The target is SycN, a chaperone of the type III secretion system in Gammaproteobacteria. The site spans a β-sheet, a neighbouring helical stretch and nearby loops, and it mixes nonpolar side chains with charged ones.

Target sequence: MTWIDTSVDDFCRGMGLDAVDFSSAGRVQLGFEQSGTLHIEKYQDRLFLMLARPLDWRQSSEPLKRALSFCHAGQGWPFLIKAGLLDDQTLVLCAQIVGEDVTLPTIEQAFNLLVRLHDEVANV

Starting sequence of the 87-residue minibinder: GLTREERFDLGLDRIAQAIKKVLAEGTPEAQQELIDALAAFNKEFAPDTEDPERYLSAIASVKGKPHSFHVLVNKNGDVKIEIIKLN

Predicted starting complex, target first:
Amino acid sequence: MTWIDTSVDDFCRGMGLDAVDFSSAGRVQLGFEQSGTLHIEKYQDRLFLMLARPLDWRQSSEPLKRALSFCHAGQGWPFLIKAGLLDDQTLVLCAQIVGEDVTLPTIEQAFNLLVRLHDEVANV
Amino acid sequence: GLTREERFDLGLDRIAQAIKKVLAEGTPEAQQELIDALAAFNKEFAPDTEDPERYLSAIASVKGKPHSFHVLVNKNGDVKIEIIKLN
């Protein structure tokens, strides 16, 4: 079990989940009633946090364009942010953490940023 | 001509439309349109940096497929595709 695995386990435990098998699978999925579905995946010395929310983007490109504008490096976020679509009604935002920077605080910071950005995409 | 702000907006629109097309069609042609849109955007708007991960990139999916792809295209048109499983 690496410090990345420990940090993810600590994050999940803080969210009320006790039996997380992240070290075995290299990924975990957490469902939040209001924030959406969080996917955490380890890939090539990096950790991806991917927050997926329902959003009806079919009638307008503006939500996706707004999400993409938040992904531009000029925004100055502490994490690289990516955007995309999973299906006809689901927007995903992704924060990437370089493995050497993965800690419980950085995971929490990345998650909180993704929640904030999703809220701003929805323009509420 | 168009202002820089207008070109930025049109560039994002082109990328957004390409992401939608990849989702709906999943063809090599749709994927190439996304690559081309990202390359054109990054050529004009990417920061001057040695870190290619700071270029605008996209997560693309194909309807009915279990994997998503992180598509990164630098200013020189070099493509990096990373498989991300979102299920």
């Amino acid at each position: 079990m690496t410090w990345i695995d420990t940090s993810v386990d600590d994050f999940c435990r803080g969210m009320g989940l006790d039996a997380v098998d992240f070290s075995s699978a290299g990924r975990v999925q957490l469902g939040f009633e209001q924030s959406g579905t969080l996917h955490i995946e380890k890939y090539q010395d990096r950790l991806f946090l991917m927050l997926a929310r329902p959003l009806d983007w079919r009638q307008s490109s503006e939500p996706l364009k707004r999400a993409l504008s938040f992904c531009h490096a000029g925004q100055g976020w502490p994490f690289l942010i990516k955007a995309g679509l999973l299906d006809d009604q689901t927007l995903v935002l992704c924060a990437q953490i370089v493995g050497e920077d993965v800690t419980l605080p950085t995971i929490e910071q990345a998650f909180n940023l993704l929640v904030r950005l999703h809220d701003e995409v929805a323009n509420v | 001509g168009l202002t820089r702000e207008e070109r930025f907006d049109l560039g994002l629109d082109r990328i957004a439309q390409a992401i939608k097309k990849v989702l709906a069609e999943g063809t090599p042609e749709a994927q190439q349109e996304l690559i081309d849109a990202l390359a054109a955007f990054n050529k004009e708007f990417a920061p001057d940096t040695e870190d290619p991960e700071r270029y605008l990139s996209a997560i693309a999916s194909v309807k009915g497929k279990p994997h998503s792809f992180h598509v990164l295209v630098n200013k020189n048109g070099d493509v990096k595709i990373e498989i991300i499983k979102l299920n």

All structures and outcomes here are computed, with each effect taken from a comparison of predicted interfaces rather than from measurement. Each step mutates the parent sequence, meaning the best binder so far.

## Step 1: Leu12Val + Glu82Gln

According to the prediction, the Leu12Val + Glu82Gln variant binds far worse than the parent sequence. Binder Leu12, in helix 1, lies against target Leu68 and Ser69, while binder Glu82, in strand 3, touches target Tyr43 and forms a salt bridge with Arg46. Valine is shorter and glutamine is uncharged, so either could be responsible. The variant cannot be placed reliably on the target and is dropped.

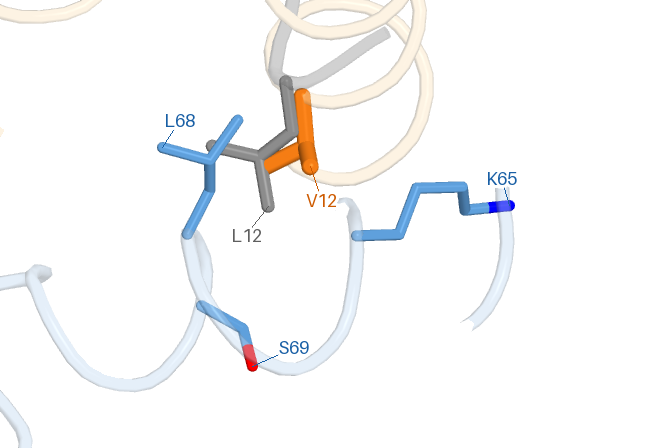
Leu12Val beside target Lys65, Leu68 and Ser69, with the old side chain gray, the new one orange and target residues blue. Here and below, any dashes link polar atoms that lie close in one sampled model; the discussion ignores those that don't recur across predictions.

## Step 2: Leu23Gln

Per the model, Leu23Gln probably boosts affinity for the target. This helix 1 leucine touches target Trp57, Leu85 and Asp87. Glutamine keeps only Asp87, and binder Ser61 gains a hydrogen bond to the backbone of target Leu86. A polar amide may suit the edge of this acidic loop better than a hydrocarbon does. The mutation is carried forward.

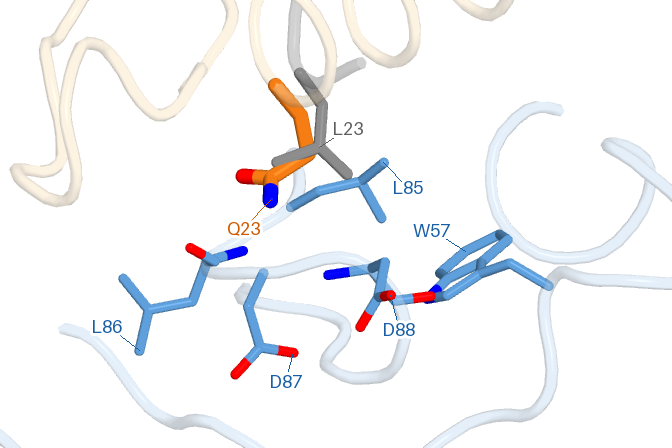
Leu23Gln with target Trp57, Leu85, Asp87 and Asp88.

## Step 3: Phe8Ile + Asn87Ser

When Phe8Ile + Asn87Ser is introduced, predicted binding declines sharply. In the parent sequence, Phe8 of helix 1 rests on target His72, and the terminal Asn87 makes a backbone hydrogen bond with target Glu41. Losing the aromatic ring is a plausible cause, but the mutations are not separated and the modelled complex is uncertain. Neither is kept.

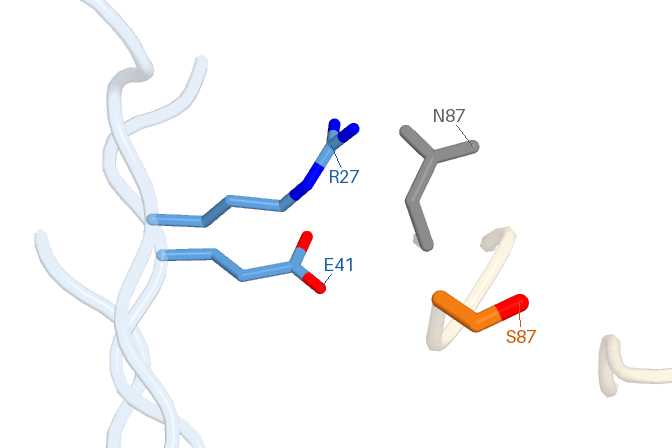
Asn87Ser with target Arg27 and Glu41.

## Step 4: Phe45Tyr + Lys85Leu

For Phe45Tyr + Lys85Leu, the modelled interface is much weaker. Binder position 45, in helix 2, retains its backbone hydrogen bond with target His72. In strand 3, Lys85 only grazes target Glu41, whereas leucine makes a backbone hydrogen bond with it and leans on target Arg27. These contacts do not explain the loss, and the pair is discarded.

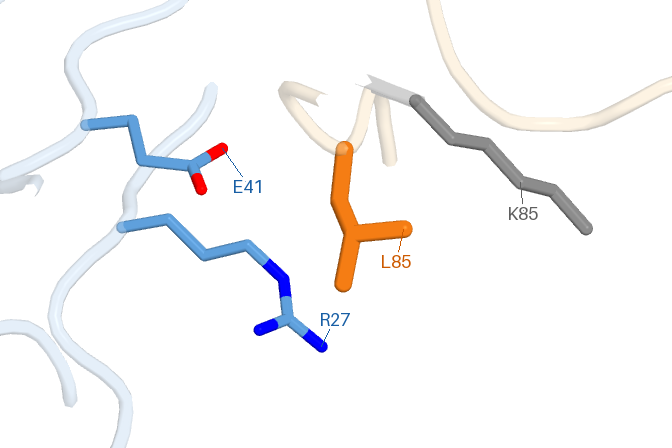
Lys85Leu with target Arg27 and Glu41, the old binder overlaid on the new pose.

## Step 5: Leu86Gly

The Leu86Gly variant is predicted to engage the target far less strongly than the parent sequence. From the last loop, binder Leu86 covers target Glu41, Phe48 and Met50. Glycine makes no lasting contact, and the salt bridge from binder Glu82 to target Arg46 also disappears. The leucine, which stays, probably anchors this end of the binder on a largely nonpolar patch.

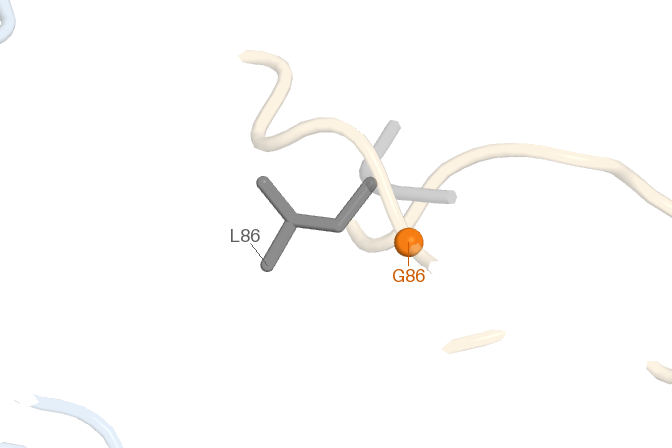
Leu86Gly, with the old binder overlaid on the new pose and no target residue near enough to draw.

## Step 6: Leu86Tyr

According to the prediction, Leu86Tyr binds worse than the parent sequence. Tyrosine reaches the same target residues, Glu41, Phe48 and Met50, which may be why it costs less than glycine. Its flat ring and hydroxyl perhaps fit the patch less well than leucine, which is again retained.

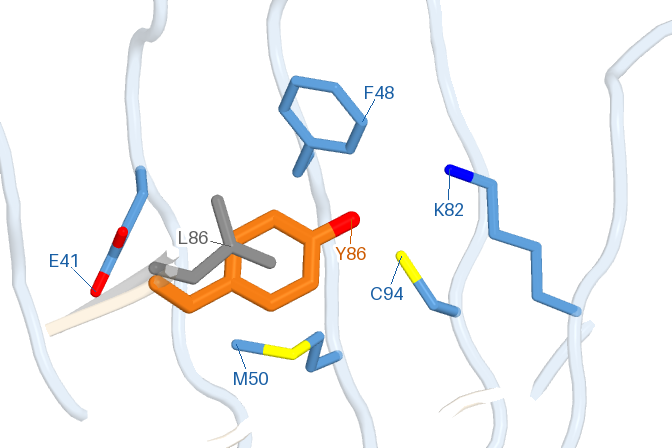
Leu86Tyr with target Glu41, Phe48, Met50, Lys82 and Cys94.

## Step 7: Phe8Gln + Ile59Ser

Per the model, Phe8Gln + Ile59Ser probably lowers affinity greatly. Binder Ile59, in strand 1, nestles among target Lys82, Ala83, Val92 and Cys94, and its backbone pairs with target Ala83 and Leu85. Both this side chain and the ring on target His72 become polar, and no dependable binding mode emerges. Either change could be the cause, and both are dropped.

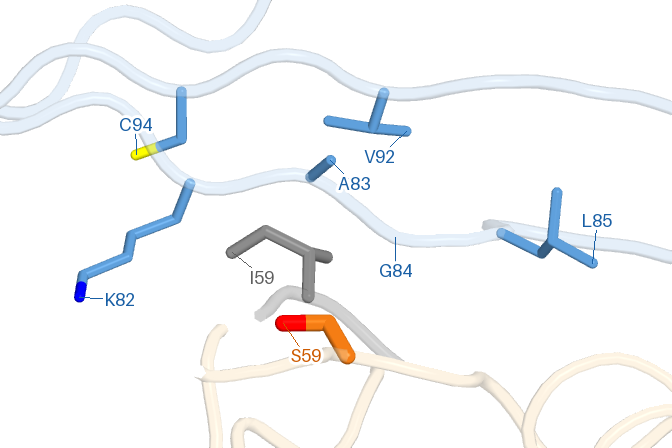
Ile59Ser with target Lys82 through Leu85, Val92 and Cys94.

## Step 8: Ile59Ala

When Ile59Ala is introduced alone, computed binding falls steeply, and the binder has no well-defined position on the target. Alanine could in principle make the same backbone hydrogen bonds, so the isoleucine side chain probably secures the strand pairing by filling the space against target Val92 and Cys94. Binder Ile59 stays.

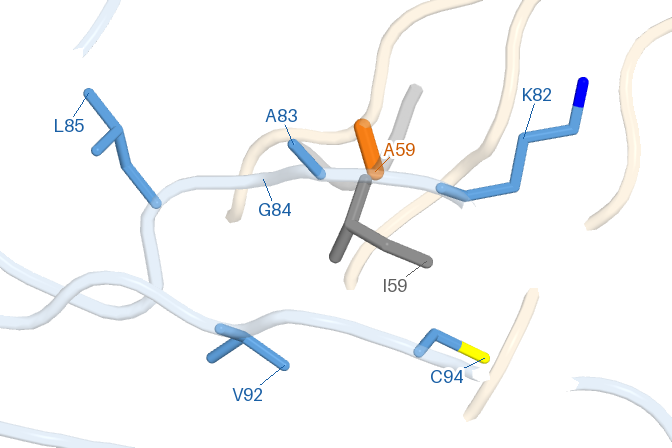
Ile59Ala with target Lys82 through Leu85, Val92 and Cys94.

## Step 9: Gln17Tyr + Ala58Gly

For Gln17Tyr + Ala58Gly, predicted binding is far worse. Binder Gln17, in helix 1, hydrogen-bonds to target Ser61, and binder Ala58, in strand 1, brushes target Lys82 and Ala83. Tyrosine might crowd the helix contact, or glycine might loosen the strand, but the variant's placement is too uncertain to tell. The pair is rejected.

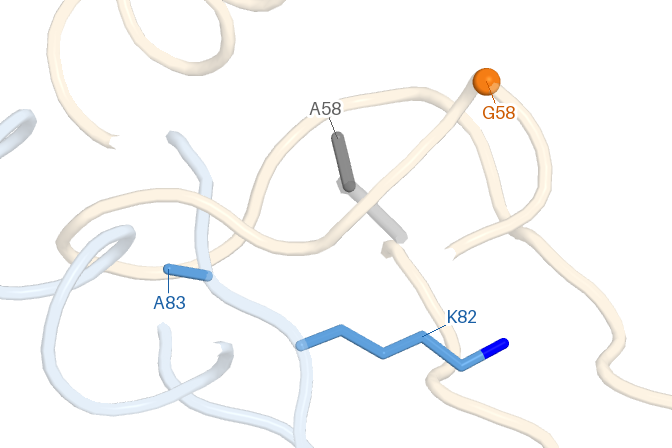
Ala58Gly with target Lys82 and Ala83, the variant overlaid on the earlier pose.

## Step 10: Phe8His + Arg54Gln

The Phe8His + Arg54Gln variant is expected to engage the target much less strongly than the parent sequence. Histidine only skims target His72, and binder Phe41 loses that contact too. In the binder's loop, Arg54 has no stable partner, while glutamine lightly touches target Ala73 and Leu80. Binder Tyr55 gains contacts with target His72 and Ala73, which may fail to offset the lost phenylalanine packing. Neither mutation is kept.

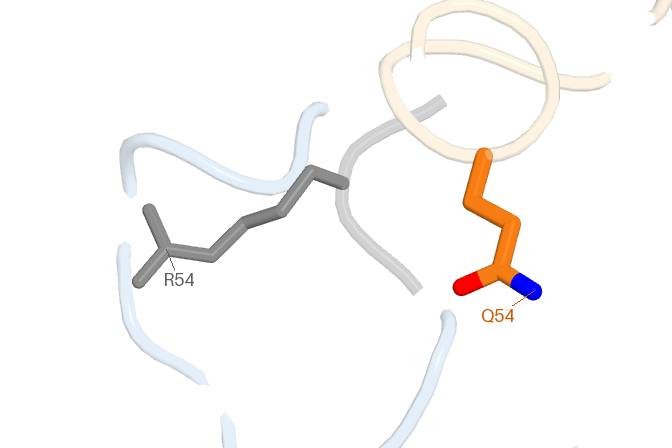
Arg54Gln, with the old binder overlaid on the new pose and no target residue near enough to draw.

## Step 11: Ser68Tyr

According to the prediction, Ser68Tyr binds far worse than the parent sequence. Binder Ser68, in strand 2, hydrogen-bonds to target Lys82, whereas tyrosine lies against target Leu86. Binder Ser57 trades packing on that lysine for a hydrogen bond, and binder Ile59 loses target Val92. The large ring seems to disturb the neighbouring strand's fit, so serine stays.

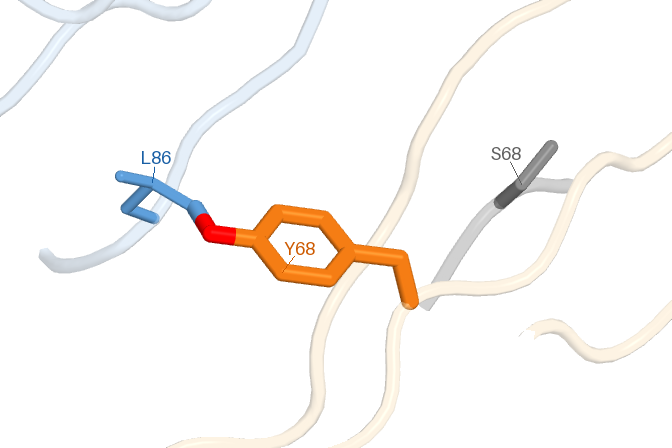
Ser68Tyr with target Leu86, the old binder overlaid on the new pose.

## Step 12: Ala58Val + Ile84Leu

Per the model, Ala58Val + Ile84Leu probably leaves affinity about unchanged. Valine, like alanine, makes only marginal contact. In strand 3, leucine keeps the isoleucine's partners, target Tyr43 and Phe48, and adds Glu41 and Met50. These nonpolar swaps appear tolerated together, but bring no clear gain and are not adopted.

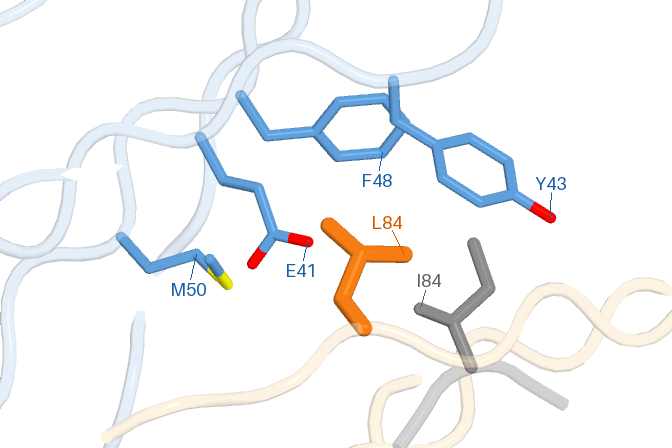
Ile84Leu with target Glu41, Tyr43, Phe48 and Met50, the old binder overlaid on the new pose.

## Step 13: Phe8Tyr

When Phe8Tyr is introduced, modelled binding declines sharply. Packing against target His72 gives way to a hydrogen bond, and binder Asp9 comes close to the similarly charged target Glu62. This single mutation suggests that the position prefers a wholly nonpolar ring, and phenylalanine is retained.

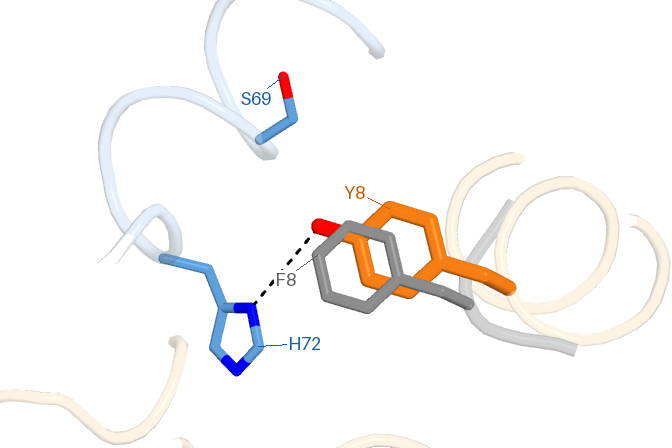
Phe8Tyr with target Ser69 and His72.

## Step 14: Asp9Gln + Ser68Trp

For Asp9Gln + Ser68Trp, the computed interface is much weaker. In helix 1, the salt bridge from Asp9 to target Lys65 becomes a hydrogen bond. Tryptophan presses against target Phe48 and Lys82, giving up serine's hydrogen bond, although binder Glu53 and Ser57 gain hydrogen bonds to that lysine. Bulk at position 68 may hurt as in step 11, and the lost charge may contribute. Both mutations are dropped.

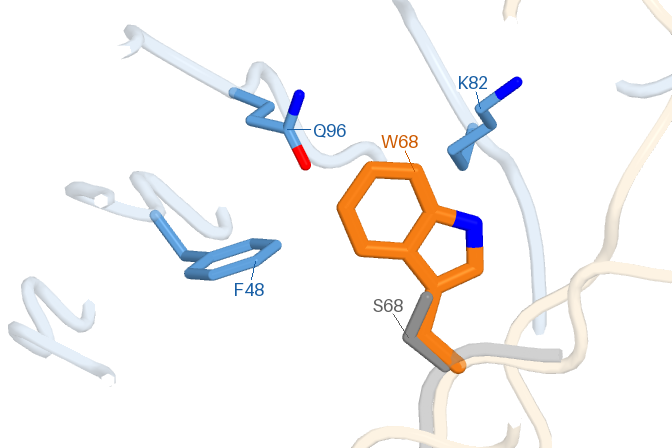
Ser68Trp with target Phe48, Lys82 and Gln96.

## Step 15: Glu82Asp

The Glu82Asp variant is predicted to engage the target about as strongly as the parent sequence. The shorter acid still forms the salt bridge with target Arg46, suggesting that charge matters more than reach here. Glutamate stays.

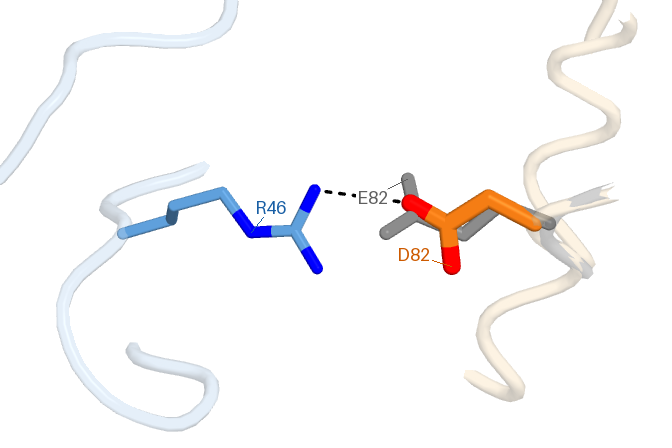
Glu82Asp with target Arg46.

## Step 16: Arg54Pro + His70Asp

According to the prediction, Arg54Pro + His70Asp binds better than the parent sequence. Proline settles on target Leu80, where arginine has no lasting contact. In strand 2, His70 only grazes that leucine, whereas aspartate forms a salt bridge with target Lys82. Binder Tyr55 gains packing and a hydrogen bond with target His72, plus backbone pairing with Ala73, while binder Phe41 and Leu56 lose target His72 and Cys71, respectively. A stiffer loop and the new charge pair may both help, but their shares cannot be separated. Both mutations are kept.

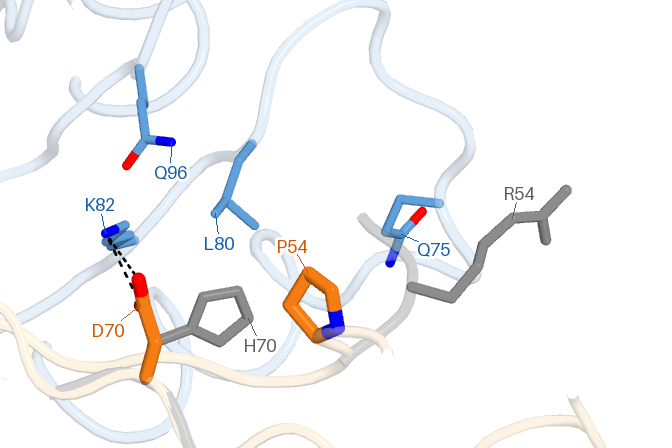
Arg54Pro + His70Asp with target Gln75, Leu80, Lys82 and Gln96.

## What this target wants from a binder

The best design carries Leu23Gln + Arg54Pro + His70Asp and is predicted to bind far better than the start, with a confidently modelled interface.

Final sequence: GLTREERFDLGLDRIAQAIKKVQAEGTPEAQQELIDALAAFNKEFAPDTEDPEPYLSAIASVKGKPHSFDVLVNKNGDVKIEIIKLN

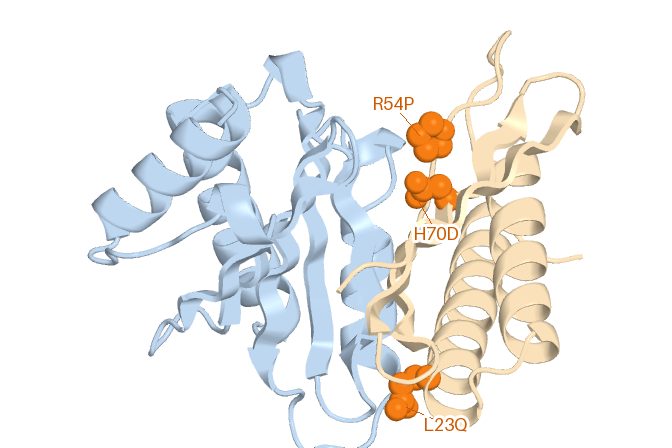
The final complex, with the target pale blue, the binder pale orange and side chains that differ from the start as orange spheres.

The predictions favor branched nonpolar side chains against the target's sheet: binder Ile59 on the paired strand, Leu86 over target Phe48 and Met50, and isoleucine or leucine at binder position 84. Helix 1 adds Leu12, Ile15, Ala16 and Ile19 along the target's helical stretch. Phenylalanine is preferred at binder position 8 in every comparison, although it is not among the final complex's contacts.

Around this core, the predictions favor complementary polar groups. Binder Asp9 and Asp13 meet target Lys65, either acid at binder position 82 meets target Arg46, and binder Ser68 and Asp70 meet target Lys82. Binder Gln23 suits the acidic loop, and Pro54, tested only with Asp70, rests on target Leu80.

They disfavor trimming binder Ile59 or Leu86, and placing tyrosine at position 8, 68 or 86. A new contact is not enough by itself, since several variants gain one and still lose predicted affinity.